The target is a leucine-rich repeat domain-containing protein from Skeletonema marinoi.

Target sequence: MAAEGDHIRRYNYTGRDGEVPDDVTHVTIDESVRVILANVFQFHSNIVEVIGPNVETVGRGAFYKCPSLRRVIMLGVEVVEKEAFMNCPALTDVECGKLEIIKYGTFGDCESLRSINLLSTKIVEECAFADTGLTEATFGSKLETIEEGAFYSCPALERITIPLKDGLITHDNTFQGSRRSGRGTNT

Starting binder sequence: MILFSIVKKAEGEYTLEDEDGNVRARLTVEDGEASLTKEFTEDDEDAEEYEIAFEAFKKFYKRLR

The two are predicted to dock like this:
Amino acid sequence: MAAEGDHIRRYNYTGRDGEVPDDVTHVTIDESVRVILANVFQFHSNIVEVIGPNVETVGRGAFYKCPSLRRVIMLGVEVVEKEAFMNCPALTDVECGKLEIIKYGTFGDCESLRSINLLSTKIVEECAFADTGLTEATFGSKLETIEEGAFYSCPALERITIPLKDGLITHDNTFQGSRRSGRGTNT
Amino acid sequence: MILFSIVKKAEGEYTLEDEDGNVRARLTVEDGEASLTKEFTEDDEDAEEYEIAFEAFKKFYKRLR
């Protein structure tokens, strides 16, 4: 408790690009902000938590390589752009209920991410969950497309649940991880 | 709407399951050879739906070596 207080630096993001102090640990996205700009928090080593009550879009690379980021609360987010959370190895908690479009590589290398709510998801782009710790992926009735390699190299992934419906588009290698048990199989 | 799941049972062993957990297709890969088996027939009430799921299941594993 006392140690946590010593490591807390709060920052309120109001929608502008620019200089986010390196020592920020807790980010609140101001309620007036619907779009987090591209790259705005990239490479921030100390951010642990982000709360965006009215965020609808997370810009390209916005949290790229945030190694301490553990928790994201964005209950209204609908679109996460290319690589928005790529290389967030500590990320375990993503609270979202309206996530619709997950662009290229968005959660790539989030090796600690075990689950995420995909029930509103329409589109999962290439490599969106590559190299994650997901144990399952359960989609809802809105799913339209899962692109190639969306779950590439997910060694803990044991179950993908997909709605049976007309017009569902799946691509080759959507589920198959590159990781095999046993390294002896080549070619 | 019927949900289906692709489930990894073990290395090289995968099933296509309906929402009640019934196996509707099975893929086994041993020594670089794949064996893909339907666990339904055209006489099943939901055969058309299982065919759609089976085609998706095949696409998930077409590149196995």

All structures and binding outcomes here are predictions, with no experimental measurement behind them.

## Mutant 1: F60I

The swap F60I, in the binder's helix, ranks about level with the starting design, which remains the running best. Neither design can be placed reliably on the target, so there are no contacts to compare.

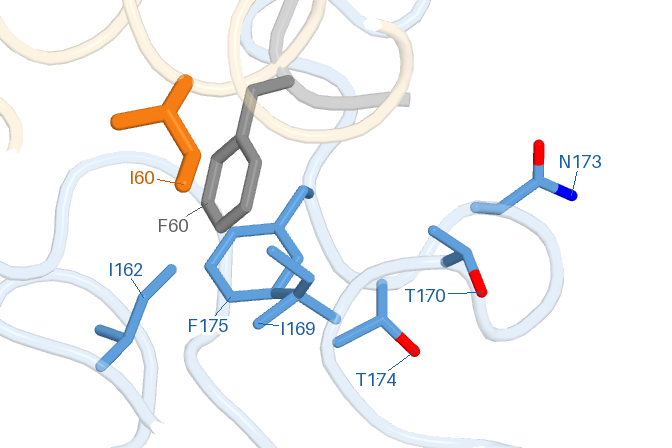
F60I, with the old side chain in gray, the new in orange, and target Ile162, Ile169, Thr170 and Phe175 in blue. The close-ups each come from a single predicted structure, whose polar contacts are dashed; the text goes by what most predictions agree on, which may be fewer bonds.

## Mutant 2: K8H

K8H, in the binder's first strand, also leaves the ranking essentially unchanged and is not kept. Whereas Lys8 has no dependable placement, His8 lies against target Glu158 and forms a backbone-to-backbone hydrogen bond with it. These contacts bring no predicted advantage.

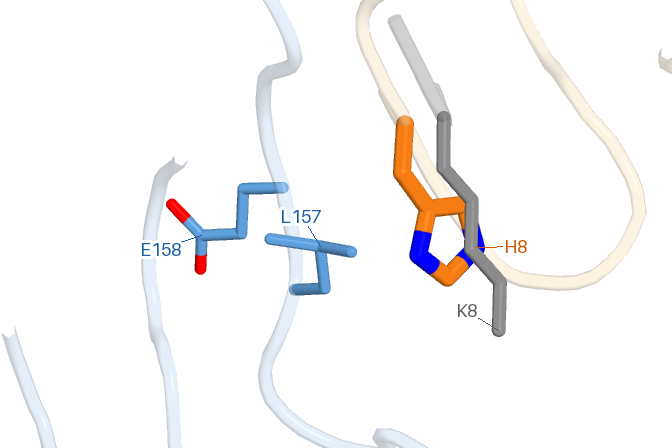
K8H beside target Leu157 and Glu158.

## Mutant 3: L3F

With L3F, in the first strand, the design is expected to be a much stronger binder and becomes the running best. The previously uncertain pose is now defined, with binder Phe3 resting on target loop residues Gly140 and Ser141 and strand residues Thr161, Ile162 and Pro163. A broad, flat ring probably covers this surface better than branched leucine, anchoring the binder's strand alongside the target's.

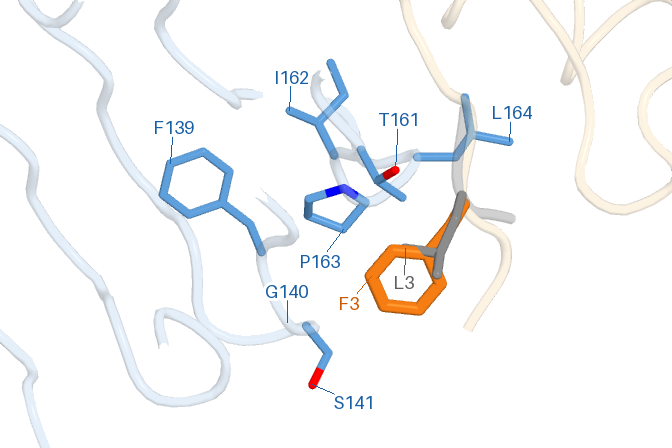
L3F among target Gly140, Ser141, Thr161, Ile162 and Pro163.

## Mutant 4: S5Y, I6N and L64I

Combining S5Y and I6N in the first strand with L64I in the helix gives a far poorer predicted binder. In the running best, Ser5 hydrogen-bonds to target Arg159 and Thr161, Ile6 pairs with the backbone of target Ile160 and touches Phe175, and Leu64 meets target Arg179. The mutant has no reliable pose. Crowding at position 5 or lost hydrophobic contact at position 6 could contribute, but no swap is tested alone.

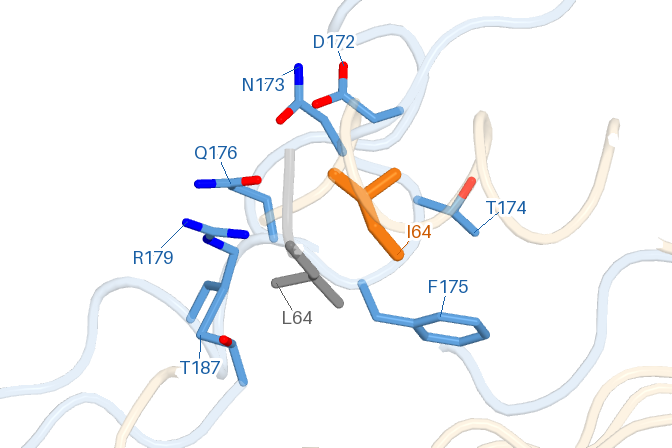
L64I, with the mutant laid onto the earlier design's pose, near target Phe175, Gln176 and Arg179.

## Mutant 5: F60V

F60V ranks lower than the running best. Binder Phe60 sits against target Ile160, Thr170 and Thr174, whereas Val60 only grazes target Asn173. Binder Lys62 also loses contact with target Asp172. Valine seems too short to replace the ring in this pose.

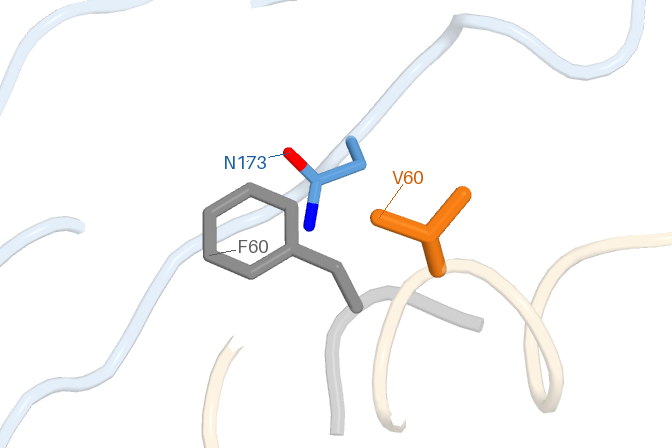
F60V near target Asn173, with the old binder laid onto the new pose.

## Mutant 6: V7H

The first-strand swap V7H underperforms in silico by a wide margin. Like valine, histidine contacts target Arg159, but that arginine loses its hydrogen bond with binder Ser5 and its salt bridge with Glu17 on the binder's second strand. The larger ring may displace the arginine from these polar partners.

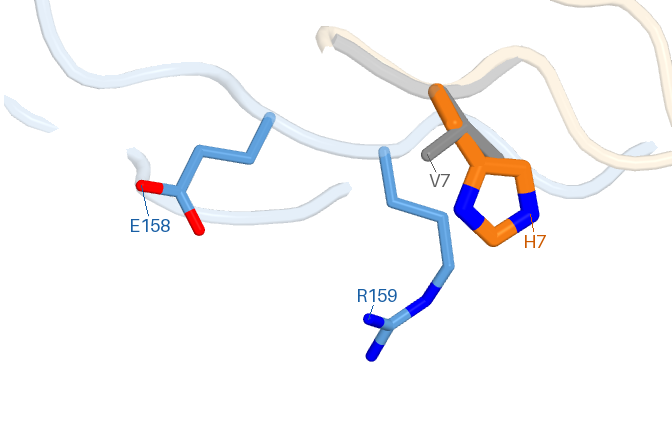
V7H beside target Glu158 and Arg159, with the old binder laid onto the new pose.

## Mutant 7: F3H

The F3H mutant is expected to be a much weaker binder than the running best. Phe3 spans target Gly140, Ser141 and Thr161 through Pro163, but with histidine no dependable pose remains. A ring alone appears insufficient when it is smaller and more polar.

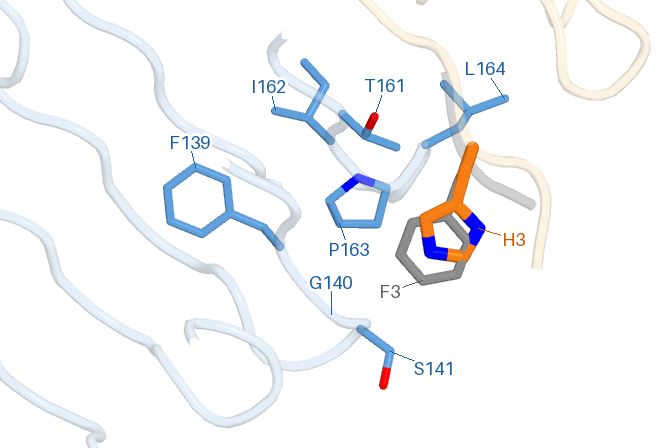
F3H among target Gly140, Ser141, Thr161, Ile162 and Pro163.

## Mutant 8: F60N

F60N yields a poorer predicted binder. The pose moves, and the packing of Phe60 against target Ile160, Thr170 and Thr174 gives way to glancing contacts along the target loop between Ile169 and Thr174. Binder Lys62 again parts from target Asp172. As with valine, lost hydrophobic bulk is a plausible cause.

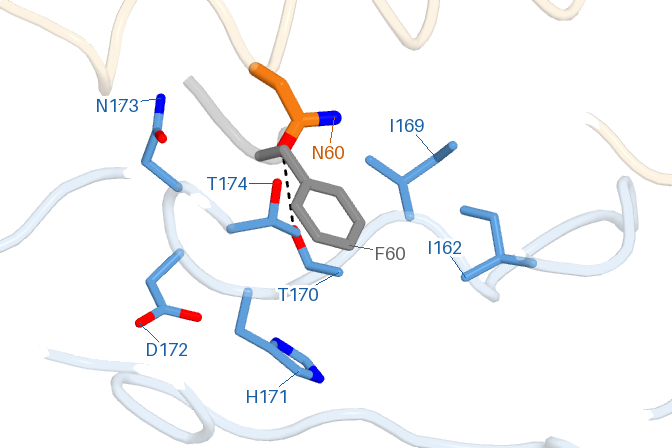
F60N with target Ile162 and the loop from Ile169 to Thr174.

## Mutant 9: V7Y

V7Y ranks far lower than the running best. Tyrosine keeps valine's contact with target Arg159, but the binder shifts, and its Ser5 and Glu17 lose their bonds to that arginine. Binder Phe60 also leaves target Thr170. Together with V7H, this suggests that a bulky ring at position 7 disrupts the polar network around the arginine.

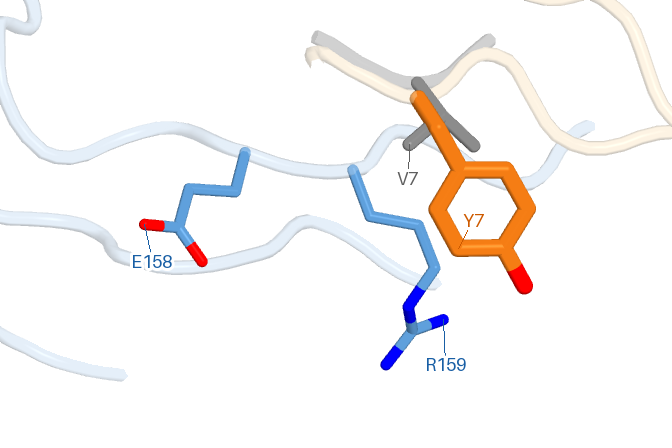
V7Y beside target Glu158 and Arg159.

## Mutant 10: A56N

A56N, in the helix, outperforms the running best in silico and is carried forward with L3F. Ala56 only brushes target Ile162 and Thr170. Asn56 lies against target Ile162 and Ile169 and hydrogen-bonds to the backbone of Lys165, Leu168 and Ile169. Its amide can both donate and accept hydrogen bonds, which likely suits the exposed backbone of this loop.

The pose also adjusts. Binder Ile52 now meets target Lys165 and Asp166, and binder Lys59 meets target Ile169, while binder Phe60 loses target Thr170.

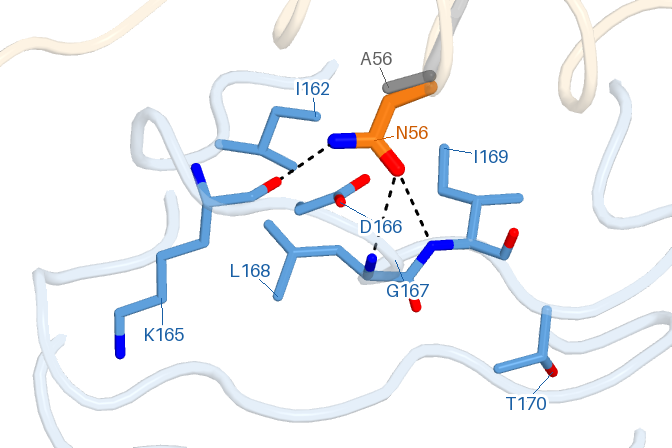
A56N with target Ile162 and the loop from Lys165 to Thr170.

## Mutant 11: I2K, F60V and R63S

Together, I2K in the N-terminal loop and F60V and R63S in the helix make a better predicted binder, the new running best. Lys2 retains the backbone hydrogen bond to target Leu164 but loses isoleucine's packing there. Phe60 had rested on target Thr174 and Phe175, whereas Val60 only skims Ile169 and Thr174. Ser63 contacts target His171, while Arg63 had no steady partner.

In the shifted pose, binder Met1 moves from target Ser141 to Leu164, and binder Phe4 and Ile6 gain target Pro163 and Ile169, respectively. Binder Ser5 stops packing against target Arg159 but still hydrogen-bonds to it. No single swap can take the credit, particularly as F60V alone ranks lower in an earlier background.

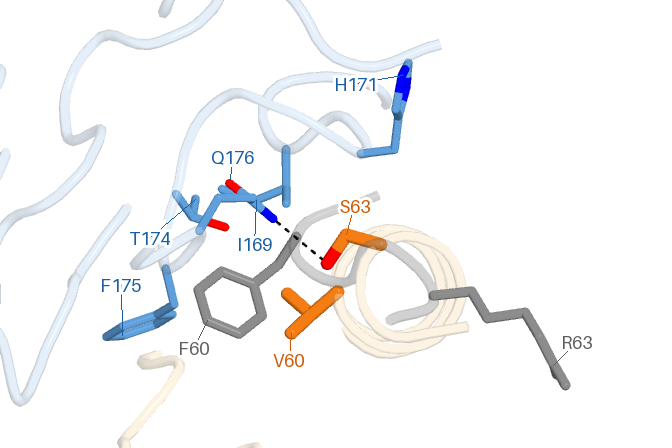
F60V and R63S near target Ile169, His171, Thr174 and Phe175.

## Mutant 12: E49T

The helix swap E49T produces a far poorer predicted binder than the new running best. Both side chains touch target Leu164, so the local contact does not explain the drop. The accompanying change of pose may matter more: binder Met1 returns from target Leu164 to Ser141, and binder Ile6 and Lys8 lose target Ile169 and Phe175, respectively.

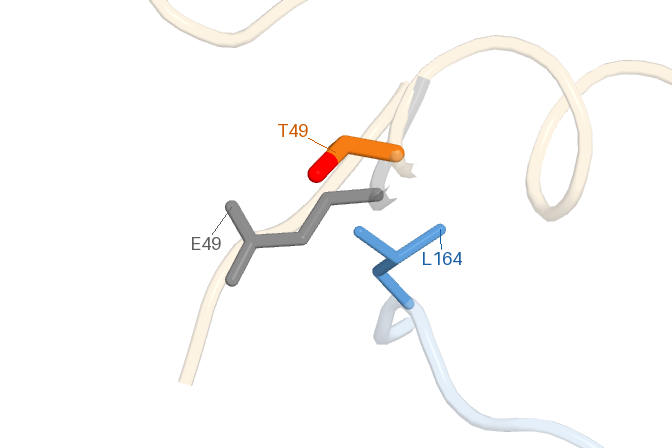
E49T beside target Leu164.

## Mutant 13: S5K

With S5K, the design is expected to be a weaker binder. Lysine touches target Arg159 and Thr161 but lacks serine's hydrogen bonds to them, and its positive charge may be unfavorable beside the arginine. Binder Phe4 also loses its packing against target Ile162 and Pro163, as does binder Ile6 against target Ile169.

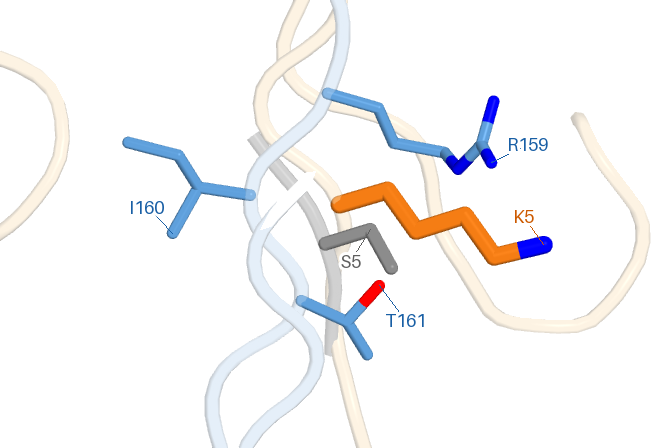
S5K alongside target Arg159, Ile160 and Thr161.

## Mutant 14: K59L

K59L, in the helix, underperforms in silico. Lys59 lies along target Ile169 and Thr170, whereas Leu59 makes only faint contact with Thr170, His171 and Asp172. The pose moves, and binder Asn56 loses its hydrogen bond to target Ile169. Lysine's long, flexible chain probably follows this loop better than branched leucine does.

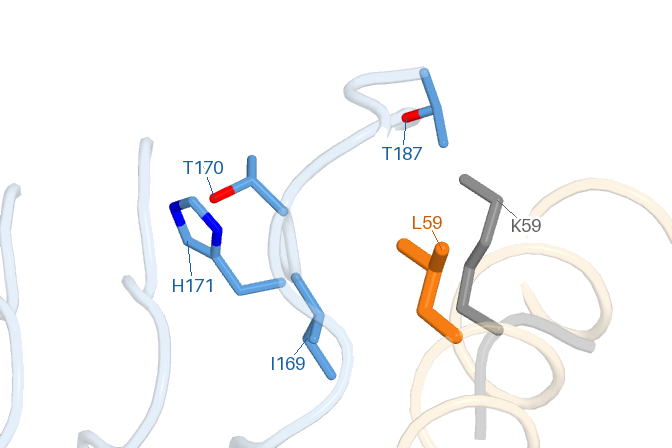
K59L near target Ile169, Thr170 and His171.

## Mutant 15: N56Y

N56Y ranks lower than the running best. Tyrosine settles against target Ile162 and Leu168 and still bonds to the Lys165 backbone, but asparagine's hydrogen bonds to Leu168 and Ile169 are gone. New hydrogen bonds from binder Lys59 to target Thr170 apparently do not compensate. The compact amide seems to fit this loop better than either tyrosine or alanine.

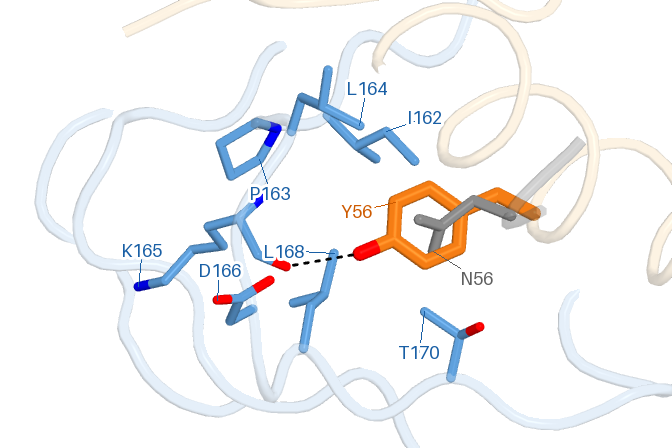
N56Y with target Ile162, Lys165, Leu168 and Thr170.

## Mutant 16: F3R

The F3R mutant is a much poorer predicted binder. Arginine retains contact with target Thr161, Ile162 and Pro163 and adds a hydrogen bond to the Phe139 backbone, but it gives up Gly140 and Ser141. Binder Met1, Ile6 and Lys8 also lose packing contacts. Alongside the leucine and histidine results, this points to a preference for a large, nonpolar ring.

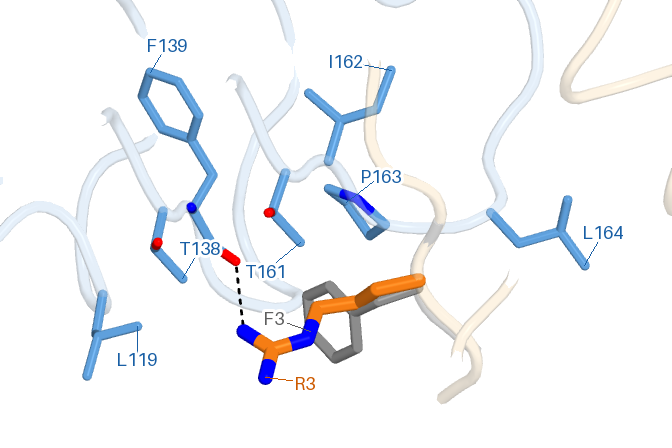
F3R among target Phe139, Thr161, Ile162 and Pro163.

## The overall best design

Mutant 11 is the best of the series and ranks far higher than the starting design. It carries I2K, L3F, A56N, F60V and R63S, and its interface is predicted with confidence.

Final binder sequence: MKFFSIVKKAEGEYTLEDEDGNVRARLTVEDGEASLTKEFTEDDEDAEEYEIAFENFKKVYKSLR

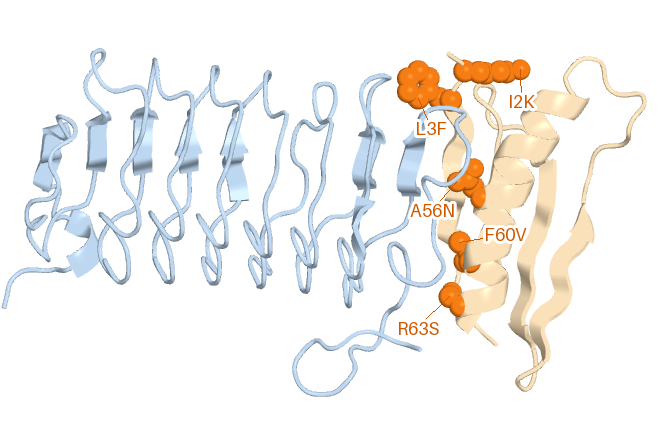
The final complex, with the target in pale blue, the binder in pale orange, and side chains that differ from the start as orange spheres.

## What the target wants from a binder

The predictions favor a binder strand that pairs with the target's, with backbone hydrogen bonds from binder positions 2, 4, 6 and 8 to target Leu164, Ile162, Ile160 and Glu158, respectively. Phenylalanine at binder position 3 is the apparent anchor, far ahead of leucine, histidine and arginine. Target Arg159 is best served by a small hydrogen-bonding Ser5, a compact Val7 and an acidic Glu17 on the binder. Lysine at position 5 and bulky rings at position 7 are best avoided.

On the binder's helix, the predictions favor asparagine at position 56 to bond with the target loop's backbone, lysine over leucine at 59, and glutamate over threonine at 49. Position 60 depends on context: replacing phenylalanine with valine or asparagine alone lowers the ranking, yet valine is accommodated in the design that also carries Lys2, Asn56 and Ser63.